Client: I have a 67-residue minibinder and its target, a Uma2 family endonuclease from Luedemannella.

Target: MLPTLSDVLTQPFTLEYVAELSAADPEHRYELSRGTLTIMPPADDDHNAIVTELIVWLMTGRFTAREVLANSGIRTSRDDGGIGRSPDVMVRVPPREGSGRTVWLDPEDVLLVVEVVSSGSEDLDRIIKPREYAEAGVPWFWRVERDGEPTVMIHRLNGDTYDLVDIVALDELVIRPAPVLDA

Starting binder: MSEKDLPAEVEYDPNSKTIYLKVAPGTPVDALLEIIKEIQEDIKEIVGGKKGNYRKRAKFPTKKKKR

Predicted starting complex, target first:
Amino acid sequence: MLPTLSDVLTQPFTLEYVAELSAADPEHRYELSRGTLTIMPPADDDHNAIVTELIVWLMTGRFTAREVLANSGIRTSRDDGGIGRSPDVMVRVPPREGSGRTVWLDPEDVLLVVEVVSSGSEDLDRIIKPREYAEAGVPWFWRVERDGEPTVMIHRLNGDTYDLVDIVALDELVIRPAPVLDA
Amino acid sequence: MSEKDLPAEVEYDPNSKTIYLKVAPGTPVDALLEIIKEIQEDIKEIVGGKKGNYRKRAKFPTKKKKR
């Protein structure tokens, strides 16, 4: 006799299990939210080019390769087995002593999360994930819209929600000095 | 080789091409990968016009055989 779905949902998965899954299947990105695994399709080349451009630009300033991360995990909640997301770009504080194999970063170590909007997942990228990041206390959230010329929507945490503080074309943003992202 | 029914619920959103999956705790990773492979094959066979409500109950063999 298999357990019921109710029985299953009272024994939440761990983010370590999702990390093991991701290592076994590196061609897909996995996220976990309240007992549901999300398996995302591979990103297209335009998406990946935007991610690369942002990472290169961010590293022209004070940030190092250990602080600007692509496709890395953040734990946005400890509740109900955890919520784990893999934002397209993250900027974190410098890693602490000997911590270099952290799969799911603690949100208090994360300064910026960037999501590049994908077709068909607009509500996830525009509503659900920003809410999760804000509740986790991430100071900066950027959303890159790709309808037409790529445009970066820059948000700053204010209490437990984000304020939109700037809208700038990607090609104009990346010729500015890289940001400092202070708390 | 024995077969084990594990409760699994699958939803596929064809707009985002994203799979949402709920499985029993303790499902081995290799068994879950087989489920995911089956889901991806089934998705390729979905007739056009079908909504993003793809549901599946997964079956896969257990690995309790002798060495």
């Amino acid at each position: 006799m298999l357990p019921t779905l109710s029985d299953v949902l009272t024994q939440p998965f761990t983010l370590e299990y999702v990390a093991e899954l991701s290592a076994a299947d590196p061609e897909h990105r996995y996220e976990l939210s309240r007992g549901t695994l999300t398996i995302m399709p591979p990103a297209d080349d335009d998406h990946n080019a935007i991610v690369t451009e942002l990472i290169v630009w961010l590293m022209t300033g004070r940030f190092t390769a250990r602080e600007v991360l692509a496709n890395s995990g953040i734990r946005t909640s400890r509740d109900d087995g955890g919520i784990g997301r893999s934002p397209d770009v993250m900027v974190r504080v410098p890693p602490r002593e000997g911590s270099g194999r952290t799969v799911w970063l603690d949100p208090e170590d994360v300064l910026l999360v960037v999501e590049v909007v994908s077709s068909g997942s607009e509500d996830l990228d525009r509503i659900i994930k920003p809410r999760e990041y804000a509740e986790a206390g991430v100071p900066w959230f950027w959303r890159v819209e790709r309808d037409g010329e790529p445009t970066v929507m820059i948000h700053r945490l204010n209490g437990d929600t984000y304020d939109l503080v700037d809208i700038v074309a990607l090609d104009e943003l990346v010729i500015r000095p890289a940001p400092v992202l202070d708390a | 080789m024995s077969e084990k029914d594990l409760p699994a619920e699958v939803e596929y959103d064809p707009n985002s091409k994203t799979i949402y999956l709920k499985v029993a705790p303790g499902t081995p990773v290799d068994a879950l990968l087989e489920i995911i492979k089956e889901i991806q094959e089934d998705i390729k066979e979905i007739v056009g016009g079908k909504k993003g409500n793809y549901r599946k109950r997964a079956k896969f063999p257990t690995k309790k055989k002798k060495r």

How does it sit?

Consultant: All structures and outcomes here are computed, and none comes from a binding experiment. The binder's second strand pairs with a target strand, through backbone hydrogen bonds from Ile19 to target Ile39 and from Leu21 to target Leu37. Along the binder's helix, Val29, Leu32, Leu33 and Ile36 cover a largely hydrophobic surface that includes target Tyr17, Leu21, Tyr30 and Ile39.

Client: What about p.Lys17Val/p.Leu33Phe? Strand residue Lys17 rests against target Pro41, and helix residue Leu33 against target Leu21 and Asp25.

Consultant: That is a large predicted loss, and the model cannot place the binder reliably. The phenyl ring may crowd the helix interface, but either mutation could be responsible.

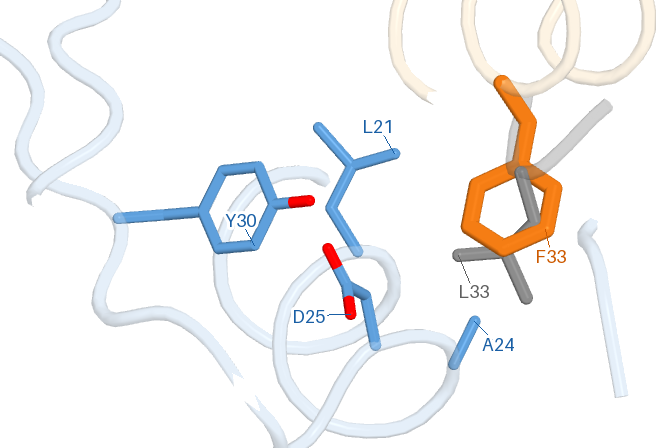
p.Leu33Phe near target Leu21, Ala24, Asp25 and Tyr30, with the old side chain gray, the new one orange and target residues blue. Each close-up shows one of several predicted models, with close polar atoms joined by dashes; the text follows the consensus of the predictions, so the two can differ.

Client: And p.Leu21Ala, where the binder's strand bonds to the backbone of target Leu37?

Consultant: It is predicted to be harmless, though no improvement. Alanine keeps the backbone bond, so a large side chain seems unnecessary here. The starting sequence remains the working design.

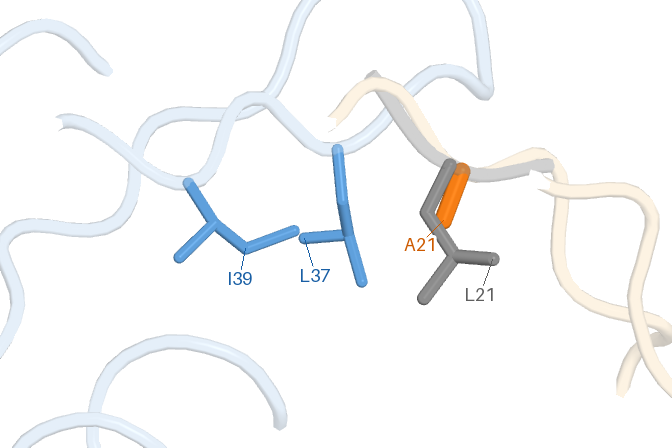
p.Leu21Ala beside target Leu37 and Ile39, with the old binder laid onto the new pose.

Client: Take p.Asn15Asp/p.Lys22Arg. Loop residue Asn15 grazes target Ser119 and Gly120, while strand residue Lys22 lies against target Thr36.

Consultant: The modelled interaction is essentially unchanged, so neither is kept. Asp15 stays peripheral, and Arg22 adds hydrogen bonds to target Thr36 and the backbone of target Arg34. Such bonds may do little more than replace bonds to water.

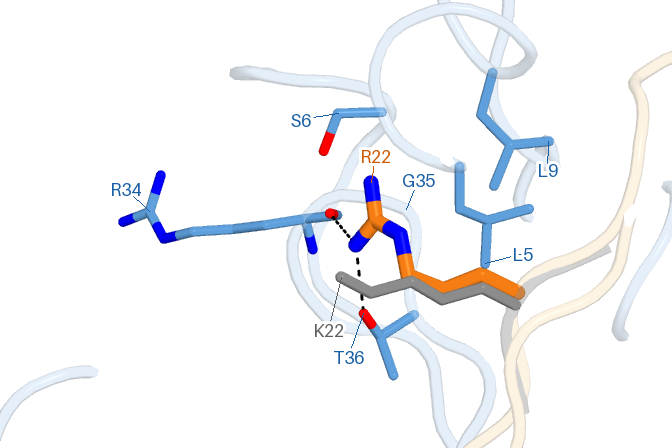
p.Lys22Arg with target Arg34, Gly35 and Thr36.

Client: How does p.Ser16Lys/p.Ile36Tyr fare? Ser16, in a loop, touches target Gly120 and Ser121; Ile36, in the helix, meets target Tyr30 and Ile39.

Consultant: The pair is predicted to be very harmful, leaving no dependable pose. Tyrosine may be too bulky for the isoleucine's space, although this candidate cannot separate the mutations.

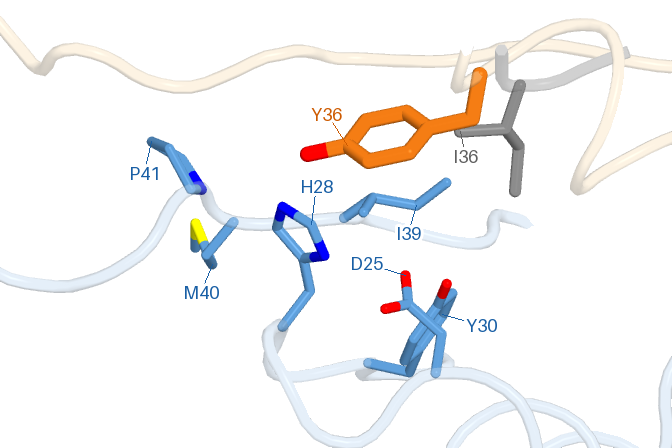
p.Ile36Tyr among target His28, Tyr30, Ile39 and Pro41.

Client: Binder Val23, on the pairing strand, contacts target Phe13. What does p.Val23Met do?

Consultant: It brings a predicted gain and enters the working design. Methionine has the same partner, so the contacts alone don't explain it. Perhaps its longer, flexible chain settles better against the ring.

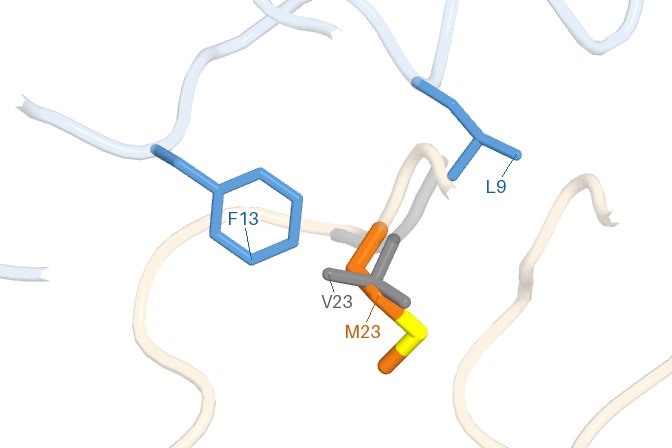
p.Val23Met beside target Leu9 and Phe13.

Client: With Met23 present, binder Leu21 leans on target Leu37 as well as bonding to its backbone. What about p.Leu21Ile?

Consultant: The modelled interaction gets weaker. Isoleucine keeps both interactions and also reaches target Phe13, but branching next to the backbone may fit this spot less well.

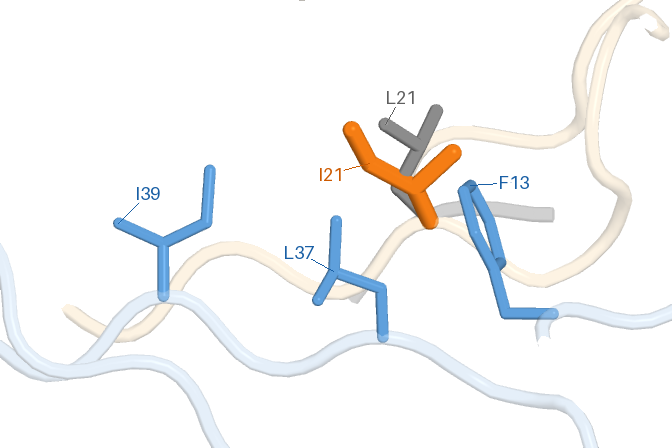
p.Leu21Ile with target Phe13, Leu37 and Ile39.

Client: And p.Leu21Met, replacing that same leucine against target Leu37?

Consultant: Also a predicted loss, so leucine stays. The backbone bond survives, but the side-chain contact with target Leu37 goes. Since alanine is tolerated in the starting design, the trouble may be accommodating a differently shaped large residue, more than losing that contact.

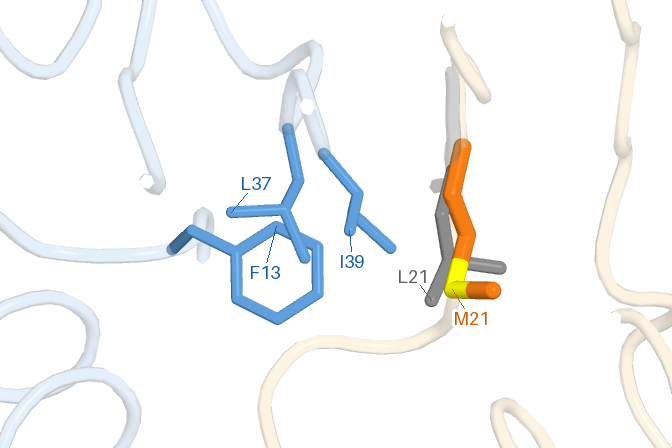
p.Leu21Met with target Phe13, Leu37 and Ile39.

Client: Consider p.Lys17Met/p.Met23Ile. These strand residues touch target Pro41 and Phe13, respectively.

Consultant: Together they are predicted to be harmful and are dropped. Both keep their partners. Isoleucine may restore valine's less favorable branched shape, but removing the lysine's charge could matter too.

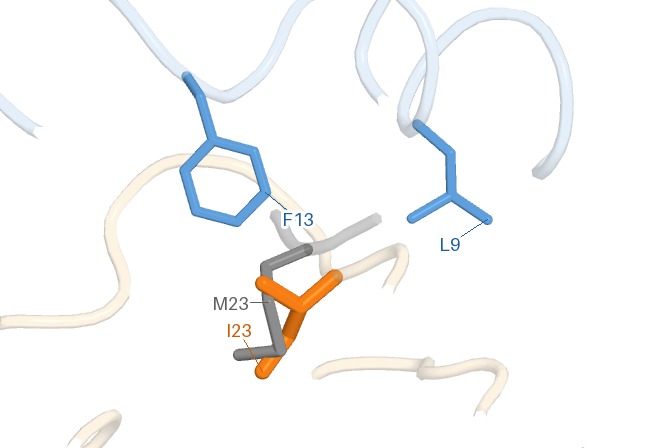
p.Met23Ile beside target Leu9 and Phe13.

Client: In the binder's helix, Leu32 sits against target Tyr17 and Leu21. What happens with p.Leu32His?

Consultant: The predicted loss is large, and the binder's placement becomes uncertain. A polar ring probably cannot shed its water and enter this hydrophobic patch without a cost.

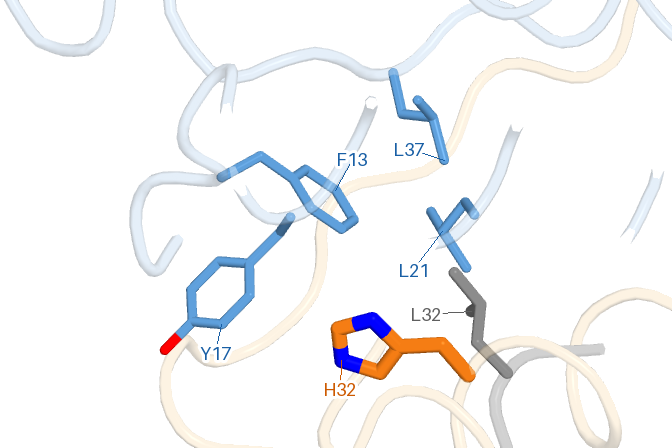
p.Leu32His among target Phe13, Tyr17, Leu21 and Leu37.

Client: What of p.Pro25Ser, in the loop between the binder's strand and helix? The proline touches target Gln11.

Consultant: It is predicted to be helpful, and Ser25 joins Met23 in the working design. Serine only brushes target Pro12, so contacts offer little explanation. A freer loop might let the strand and helix settle better.

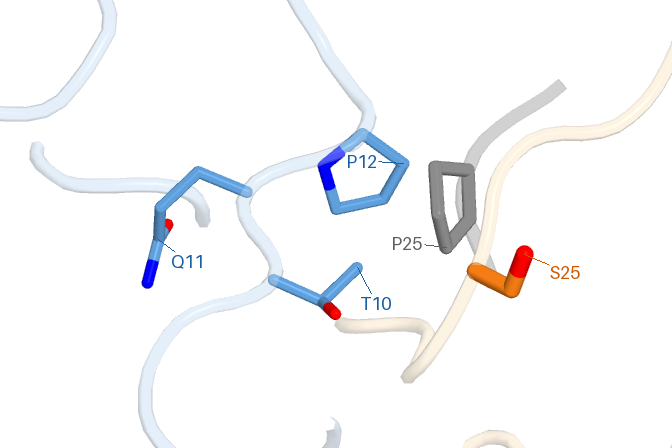
p.Pro25Ser near target Thr10, Gln11 and Pro12.

Client: Suppose the mutation is p.Leu33Tyr, at the helix position that meets target Leu21 and Asp25.

Consultant: The modelled interaction gets much weaker, and the binder shifts. Tyr33 contacts target Tyr17 and Leu21 and hydrogen-bonds to target Tyr17 and Glu20. Other contacts form too, but binder Thr27 loses its backbone bond to target Tyr17, and binder Val29 leaves target Glu20 and Leu21. The ring apparently fits only by displacing the helix, which agrees with the suspicion about Phe33.

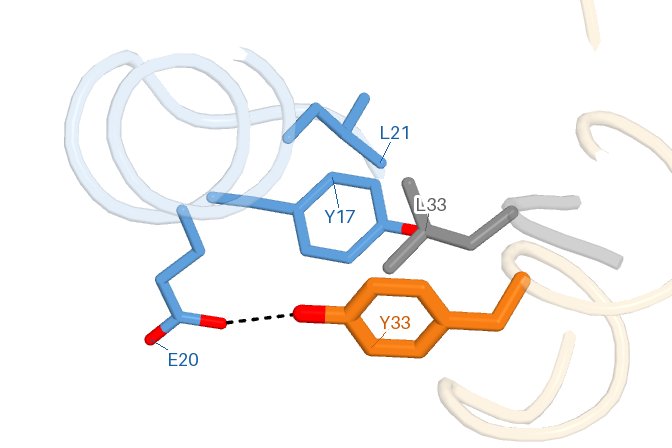
p.Leu33Tyr with target Tyr17, Glu20 and Leu21, the old binder laid onto the new pose.

Client: Binder Val29, also helical, nestles against target Tyr17, Glu20 and Leu21. How about p.Val29Met?

Consultant: A large predicted loss follows. Methionine retains those neighbors and reaches target Ala24, while binder Ile36 picks up target Leu21. The added contacts may reflect crowding where a compact residue fits better.

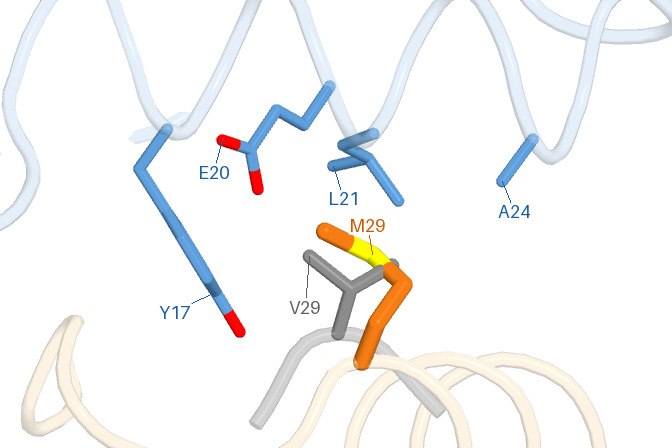
p.Val29Met among target Tyr17, Glu20, Leu21 and Ala24.

Client: And p.Met23Phe, where the binder's methionine lies against target Phe13?

Consultant: That is predicted to be very harmful, so methionine stays. The new ring still touches target Phe13, leaving the cause unclear. Alongside the valine and isoleucine results, it suggests that flexibility matters more here than hydrophobic bulk.

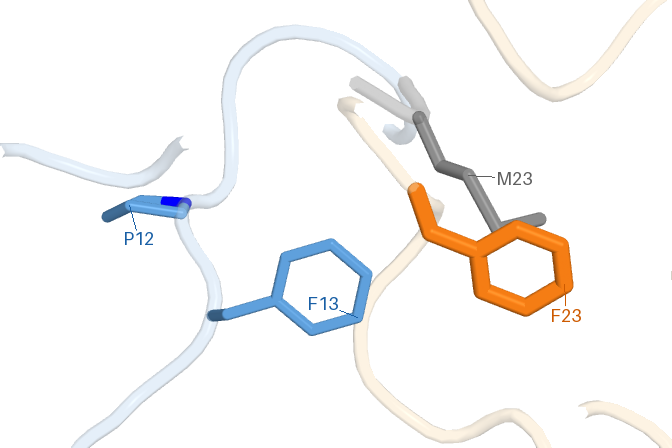
p.Met23Phe beside target Pro12 and Phe13.

Client: Strand residue Ile19 meets target Ile39 through both backbone and side chain. What does p.Ile19Thr give?

Consultant: A large predicted loss. Threonine keeps both interactions, but binder Gln40 loses its hydrogen bond to target His28, while binder Leu21 and Ile36 pick up target Phe13 and Leu21, respectively. A smaller, polar side chain probably fills this hydrophobic junction poorly, letting the surroundings rearrange.

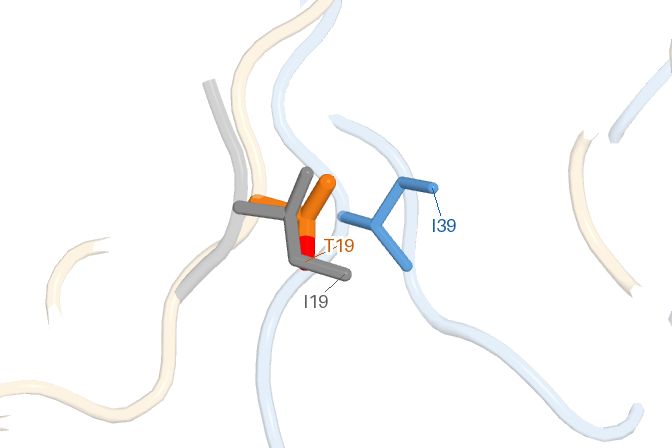
p.Ile19Thr against target Ile39.

Client: What about p.Ser16Lys/p.Gln40Glu? Loop residue Ser16 now touches target Ser121, and helix residue Gln40 hydrogen-bonds to target His28.

Consultant: The modelled interaction gets stronger, and both are kept. Lys16 forms a salt bridge with target Asp125, Glu40 preserves the bond to target His28, and binder Thr18 gains contact with target Met40. Either charge could contribute, so neither earns sole credit. The result also points to Tyr36 as the likelier problem in the earlier Lys16 candidate, though the backgrounds differ.

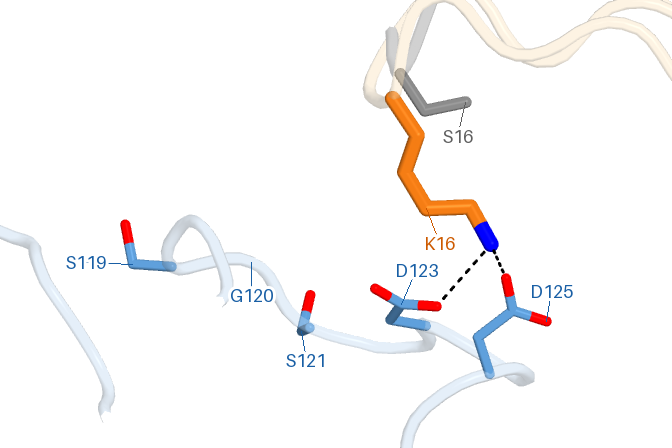
p.Ser16Lys with target Ser121, Asp123 and Asp125.

Client: Which design comes out best overall?

Consultant: The one carrying p.Ser16Lys/p.Val23Met/p.Pro25Ser/p.Gln40Glu. It shows a large predicted gain over the start, and its interface is modelled with confidence.

Its sequence: MSEKDLPAEVEYDPNKKTIYLKMASGTPVDALLEIIKEIEEDIKEIVGGKKGNYRKRAKFPTKKKKR

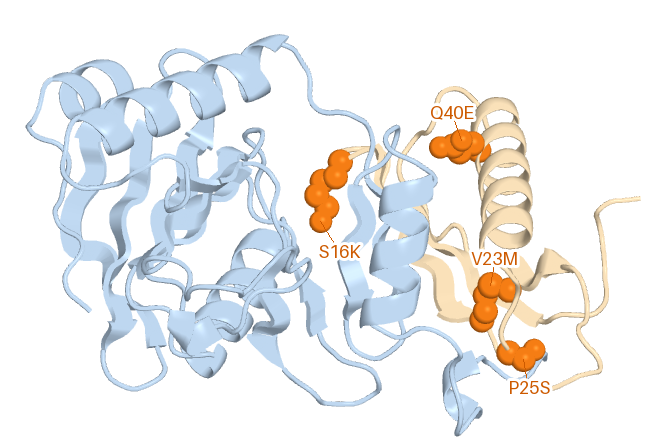
The whole final complex, with the target pale blue, the binder pale orange and side chains that differ from the start as orange spheres.

Client: So what does this target want from a binder?

Consultant: The predictions favor a strand paired with target Leu37 and Ile39, with hydrophobic Ile19, leucine at binder position 21 and flexible Met23 against target Phe13. Beside it, they favor a helix whose aliphatic Val29, Leu32, Leu33 and Ile36 cover target Tyr17, Leu21, Tyr30 and Ile39. Around the edges, they prefer serine to proline at binder position 25 and, as a pair, Lys16 toward target Asp125 with Glu40 toward target His28.

They disfavor polar replacements at binder positions 19 and 32, isoleucine or methionine at 21, extra length at 29, and aromatic rings at 23, 33 and probably 36. Fit appears to matter more than added contacts, since several candidates acquire new partners and still bind less well in the model.